# Mutating a minibinder against an SDR family oxidoreductase

The binder covers a largely hydrophobic stretch of helices and an adjoining β-strand on its target, a bacterial SDR family NAD(P)-dependent oxidoreductase. All structures and binding outcomes here are computed predictions, with no measurements behind them.

Target sequence: MVNNAAISHAGKPGRPLEEVMQANRASVASLEEMRSVWETNVFGVLAVTQAFLPLLRQSKAARIVNVSSALGSLTLNSDPSWPYYGSFEVIYGASKTALNAITLSLAIELKEAKINVRAVSPGFTATALNNFQGTDTVEEGSREPIRVVLDEEGPSGVFTGPGEAMVPW

Starting 87-residue binder: SFNQILIVYLPFPADGEVFEGDPDIEEDEGGLVRIPFDIAELMDDEDDEDSFLEAVEKIVEFVEEYIKKRGSDDVEIVLLINLSFSS

Folding the sequences together gives this model.
Amino acid sequence: MVNNAAISHAGKPGRPLEEVMQANRASVASLEEMRSVWETNVFGVLAVTQAFLPLLRQSKAARIVNVSSALGSLTLNSDPSWPYYGSFEVIYGASKTALNAITLSLAIELKEAKINVRAVSPGFTATALNNFQGTDTVEEGSREPIRVVLDEEGPSGVFTGPGEAMVPW
Amino acid sequence: SFNQILIVYLPFPADGEVFEGDPDIEEDEGGLVRIPFDIAELMDDEDDEDSFLEAVEKIVEFVEEYIKKRGSDDVEIVLLINLSFSS
Repeated sequence: MVNNAAISHAGKPGRPLEEVMQANRASVASLEEMRSVWETNVFGVLAVTQAFLPLLRQSKAARIVNVSSALGSLTLNSDPSWPYYGSFEVIYGASKTALNAITLSLAIELKEAKINVRAVSPGFTATALNNFQGTDTVEEGSREPIRVVLDEEGPSGVFTGPGEAMVPW
Repeated sequence: SFNQILIVYLPFPADGEVFEGDPDIEEDEGGLVRIPFDIAELMDDEDDEDSFLEAVEKIVEFVEEYIKKRGSDDVEIVLLINLSFSS
């Protein structure tokens, strides 16, 4: 997957996750940093999809699997009983919410073309992106994305996470 | 702008031919070839939208040539899109 170490969520290697989340709260977040992150996480994904679409329409079985995050679930972030309640912020978390919206929009639009479009959460994987503060191993974090890639008959327009769990939008 | 990984899954080449293009080709589960692309490594300037689009176009052309070599229109294509920015 990614082999570039020491890259942290919200742009600085080695920052504790709690400091990143506080800096990214809507009341104080840098709009310049937000634009930068959203350019990759949101606009970049749509650009890749649009560039591939002519090829995908020519194939008989096409799937798009977007790596998202449960941290972008509006439903979970609204639930005070969720273990990560209070972690929602407007740079990374909201970018995954926007990616989820793009995923659902594409799934709806491309249904007649029989192009399957899904979002997956790898879980809170310990990676350079979160300064190794995740609770899942890299192997565990890749299980659901790989399962979905290989799942020829699965539903389009859904969001899933570890253990094949349905993740609400 | 980092962690701009696109993985394209395609059927094995006919007769066991191995694609020898620039991205490393990895054998994968389920009978698909896994071809990872680090988009940032293909860009001249990682903050330049035109450079990003040019890199993506090169990947599309690679996949298009791969499909042409198979001589088949029964090609399964799966995109695993993992774009995560961190500086």

The binder's fourth strand pairs with the target strand through backbone hydrogen bonds to target R63, V65 and V67, while its first helix lies against target V48, F52 and L55. Each round mutates the baseline, the best design so far. Mutations come in pairs, so their separate effects can only be inferred. Residues belong to the binder unless marked as the target's.

## The hydrophobic face and its margins

In round 1, L6→M + D73→L is predicted to bind less tightly than the baseline. L6 rests against target V48 and F52, whereas M6 holds no steady contact, and neither residue at position 73 does. The flexible methionine may fill this hydrophobic spot less well.

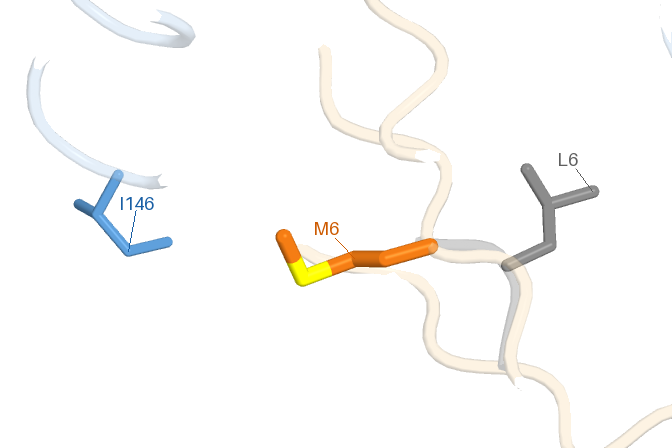
L6→M near target I146, with the old side chain gray, the new one orange and the target residue blue. These views use one predicted model apiece and draw its polar contacts as dashes; the description keeps to bonds found in a majority of the models.

All told, round 2's E29→A + I59→Y binds more weakly in the model. Position 29 loses a faint touch on target L150, position 59 loses its packing against target F52, and the pose shifts. Tyrosine may be too bulky for this helix position.

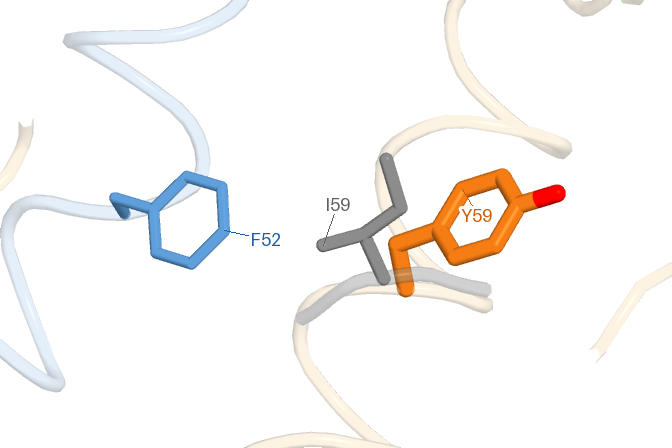
I59→Y with target F52.

Between the baseline and round 3's V60→M + L79→I, neither is the better predicted binder. M60 keeps valine's contacts with target A51, F52 and L55. I79 loses target L56 but retains the strand pairing and its other packing. These hydrophobic swaps appear tolerated, but are not carried forward.

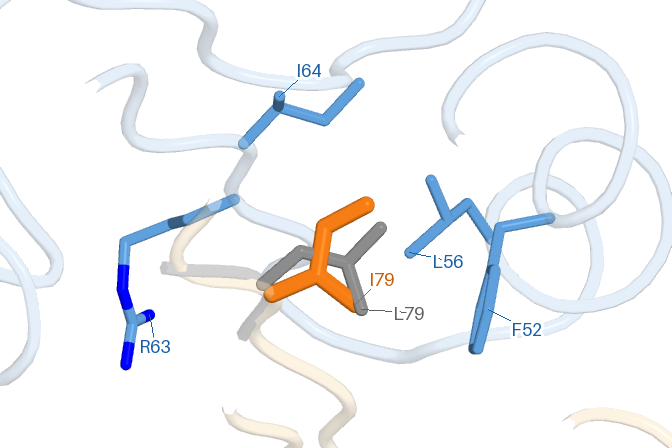
L79→I with target F52, L56, R63 and I64.

Round 4's V8→I + L80→Y is expected to bind less tightly. I8 trades a glancing contact with target F52 for packing on target V149, and Y80 adds target P145 to leucine's partners. These added contacts do not explain the decline.

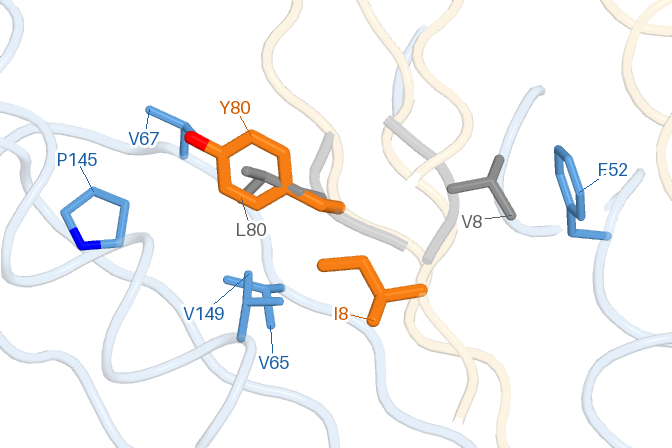
L80→Y and V8→I with target F52, V65, V67, P145 and V149.

Overall, L32→A + I39→L leaves predicted binding about the same in round 5, and is not kept. Both original residues only graze the target, and their replacements touch it even less. The pose shifts, adding contacts such as I7 on target V149 but breaking the salt bridge from D74 to target K60, changes that may offset each other.

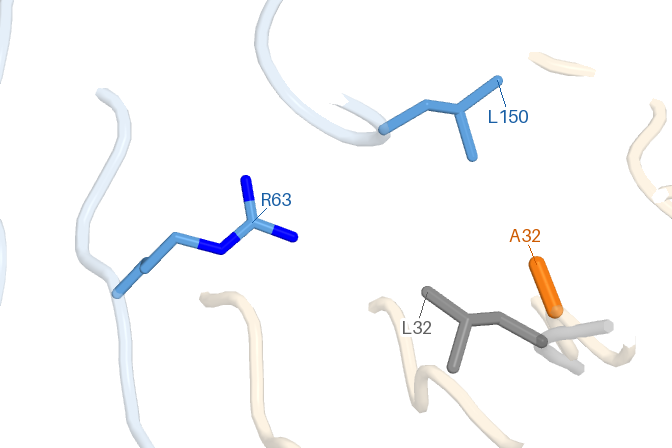
L32→A with target R63 and L150.

## Side chains along the paired strand

Of the baseline and round 6's E49→L + L83→V, the better predicted binder is the baseline. L49 removes a negative charge near target E39, which should help. However, V83 leaves target G44 for target T40 and N41, and in the shifted pose F85 loses its backbone hydrogen bond to target N41. The shorter, β-branched valine may seat the strand less well.

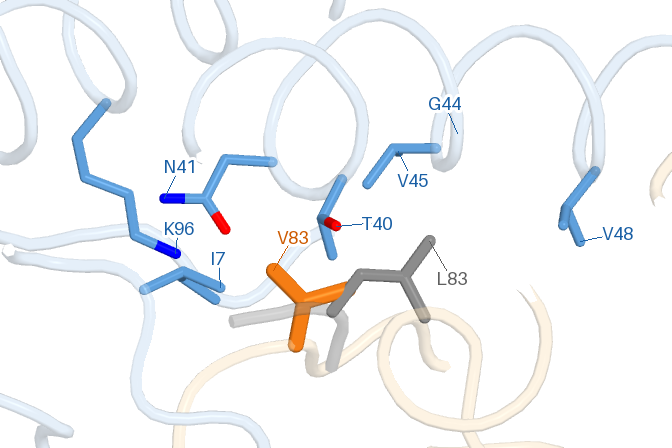
L83→V with target T40, N41, G44 and V45.

In round 7, I59→E + I77→F is modelled as binding less tightly. E59 only brushes target F52, where isoleucine packs. F77 keeps target L55 and L56 and also reaches target F52. Placing a charge beside that nonpolar ring is a plausible cost.

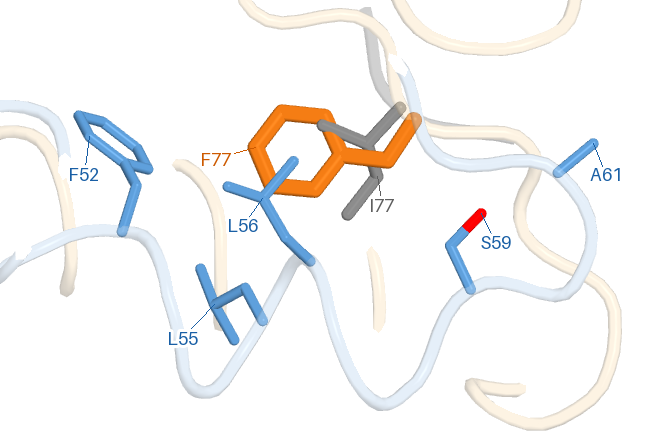
I77→F with target F52, L55, L56 and S59.

Taken together, N82→A + L83→Q makes predicted binding far weaker in round 8. A82 still contacts target V67. Q83 hydrogen-bonds to the backbone of target N41 but gives up leucine's packing on target G44 and V45. The pose shifts and F85 loses its own bond to target N41, suggesting that the new polar contact is a poor exchange.

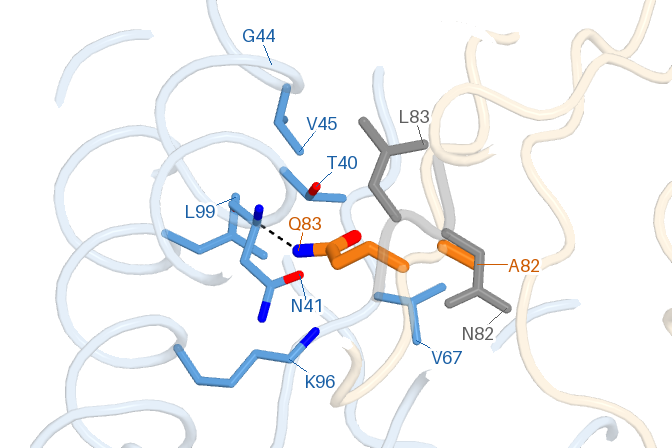
L83→Q and N82→A with target N41, G44, V45 and V67.

Against round 9's L79→F + F85→D, the baseline is by far the better predicted binder. F79 retains only target F52, losing its backbone bonds to target R63 and V65, while D85 merely skims target S36 and T40, where phenylalanine packs. The binder adopts a different pose, perhaps because the ring crowds the paired strands, though the new charge may contribute.

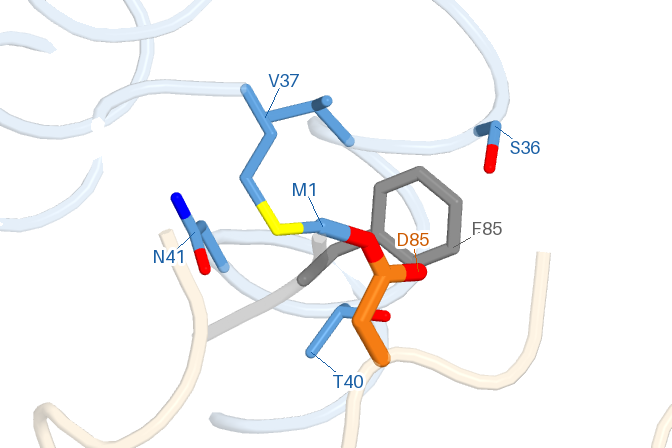
F85→D with target S36, V37, T40 and N41.

Round 10's D73→Y + I77→L is predicted to bind less tightly. Position 73 again has no steady contact. L77 keeps target L55 and L56, with a backbone hydrogen bond replacing the packing on target S59. So small a change offers no clear explanation.

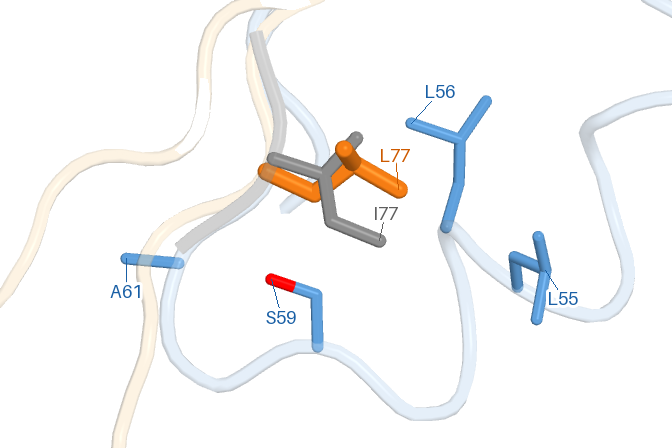
I77→L with target L55, L56, S59 and A61.

All told, round 11's I7→V + F85→S binds more strongly in the model and becomes the baseline. Position 7 has no steady contact before or after. S85 loses target S36 but keeps target V37 and T40 and the backbone bond to target N41. Elsewhere, I67 gains target L55. The ring seems dispensable, although either mutation could account for the gain.

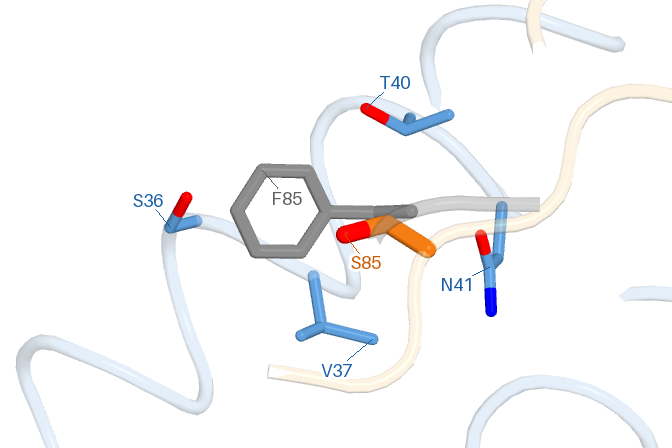
F85→S with target S36, V37, T40 and N41.

Between this new baseline and round 12's E76→L + L79→F, prediction favors the baseline. L76 gives up the salt bridge to target R63 and moves onto target L55 and L56, the usual partners of I77. F79 loses its backbone bonds and takes up the usual partners of L80, target V65, V67 and V149. The strand appears to slip by one residue.

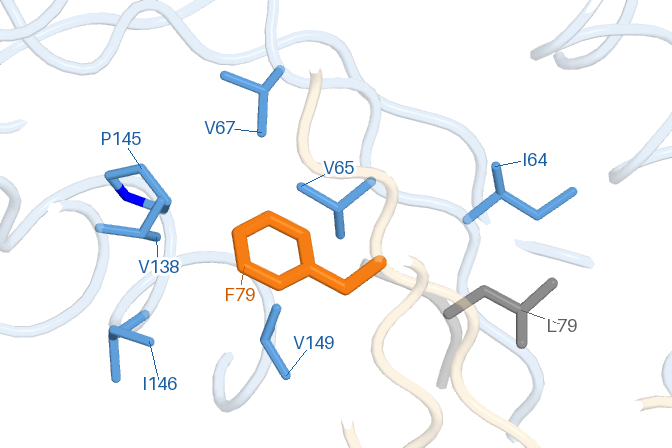
L79→F with target I64, V65, V67, P145 and V149.

In round 13, L6→Y + L79→M is expected to bind less tightly. Y6 loses target V48 and F52, as M6 does, while M79 preserves the strand pairing but loses target I64. Leucine's shape may suit both sites better.

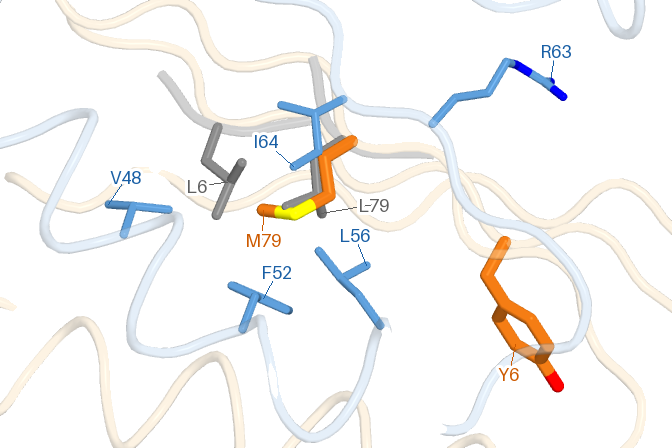
L79→M and L6→Y with target V48, F52, L56 and I64.

Overall, round 14's F52→I + L83→V has far weaker computed binding. The binder's F52 lies on target G44 and V48, whereas I52 only grazes target A47. V83 also loses target G44. Glycine has no side chain, so covering it probably takes more reach than either replacement offers.

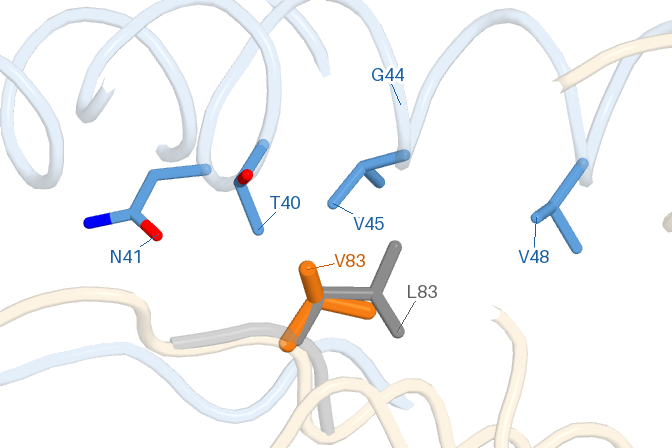
L83→V with target T40, G44, V45 and V48.

Of the baseline and round 15's L79→Q + S85→L, the baseline is predicted to bind better. Q79 hydrogen-bonds to target T49 but loses target L56 and I64, and one bond may not repay the burial of an amide. L85 keeps target V37 but loses target T40 and the backbone bond to target N41.

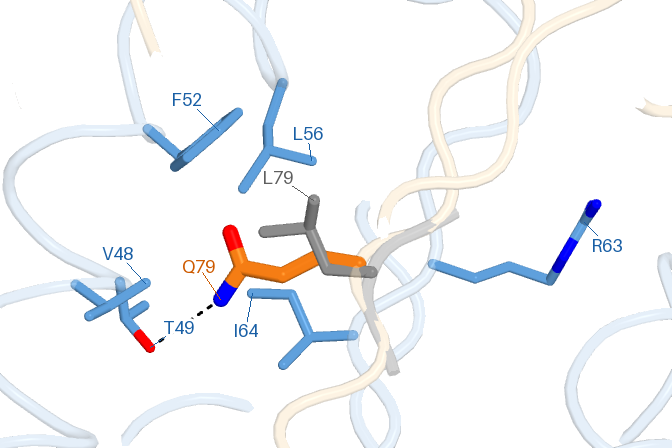
L79→Q with target T49, F52, L56 and I64.

## The ends of the paired strand

Round 16's V75→D + I77→N is modelled as binding less tightly. D75 touches target K60 but loses the backbone bond to it. N77 leaves target L55, L56 and S59 for target A61, and the pose shifts. A polar amide is probably a poor partner for those two leucines.

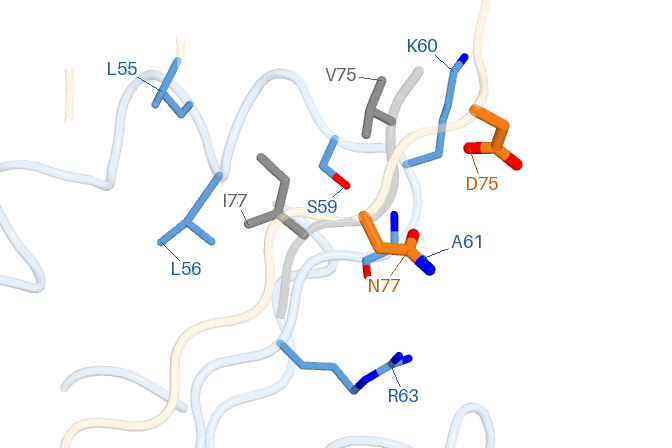
I77→N and V75→D with target L55, L56, S59, K60 and A61.

Taken together, P11→F + S87→N strengthens predicted binding in round 17, and both mutations are kept. F11 reaches target L150, whereas proline has no steady contact. N87 retains serine's hydrogen bond and packing with target E33, and adds a hydrogen bond to target N24 and packing on target I91. The new hydrophobic contact, the longer polar side chain or both may be responsible.

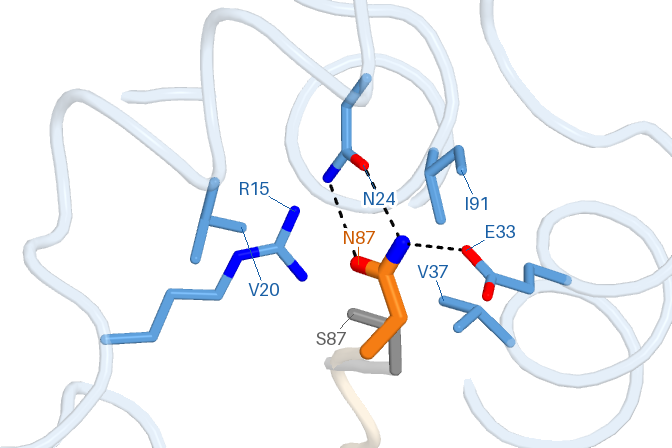
S87→N with target N24, E33 and I91.

## The whole interface

The best design carries I7→V + P11→F + F85→S + S87→N and is predicted to bind far better than the starting binder.

Final sequence: SFNQILVVYLFFPADGEVFEGDPDIEEDEGGLVRIPFDIAELMDDEDDEDSFLEAVEKIVEFVEEYIKKRGSDDVEIVLLINLSSSN

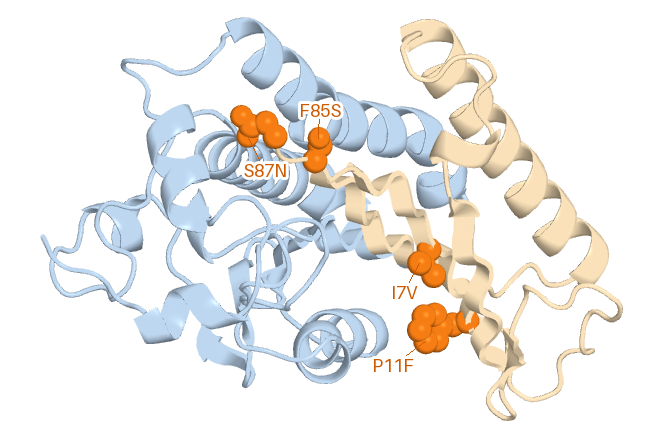
The final complex, with the target pale blue, the binder pale orange and the side chains that differ from the start as orange spheres.

The predictions favor a binder whose I77, L79 and I81 pair through the backbone with target R63, V65 and V67 and press aliphatic side chains against the target's helices. L6 and I59 cover target F52, while L83 and the binder's aromatic F52 reach target G44. At the margins, the favored design has a small neutral residue at 85, a hydrogen-bonding amide at 87 and a hydrophobic ring at 11, although none is tested alone.

The predictions disfavor variants with polar or charged residues at 59, 77, 79 or 83, shorter side chains at 52 or 83, or aromatic rings at 6, 59, 77, 79 or 80. Extra contacts appear most useful at the edges, where they leave the strand pairing and its hydrophobic core in place.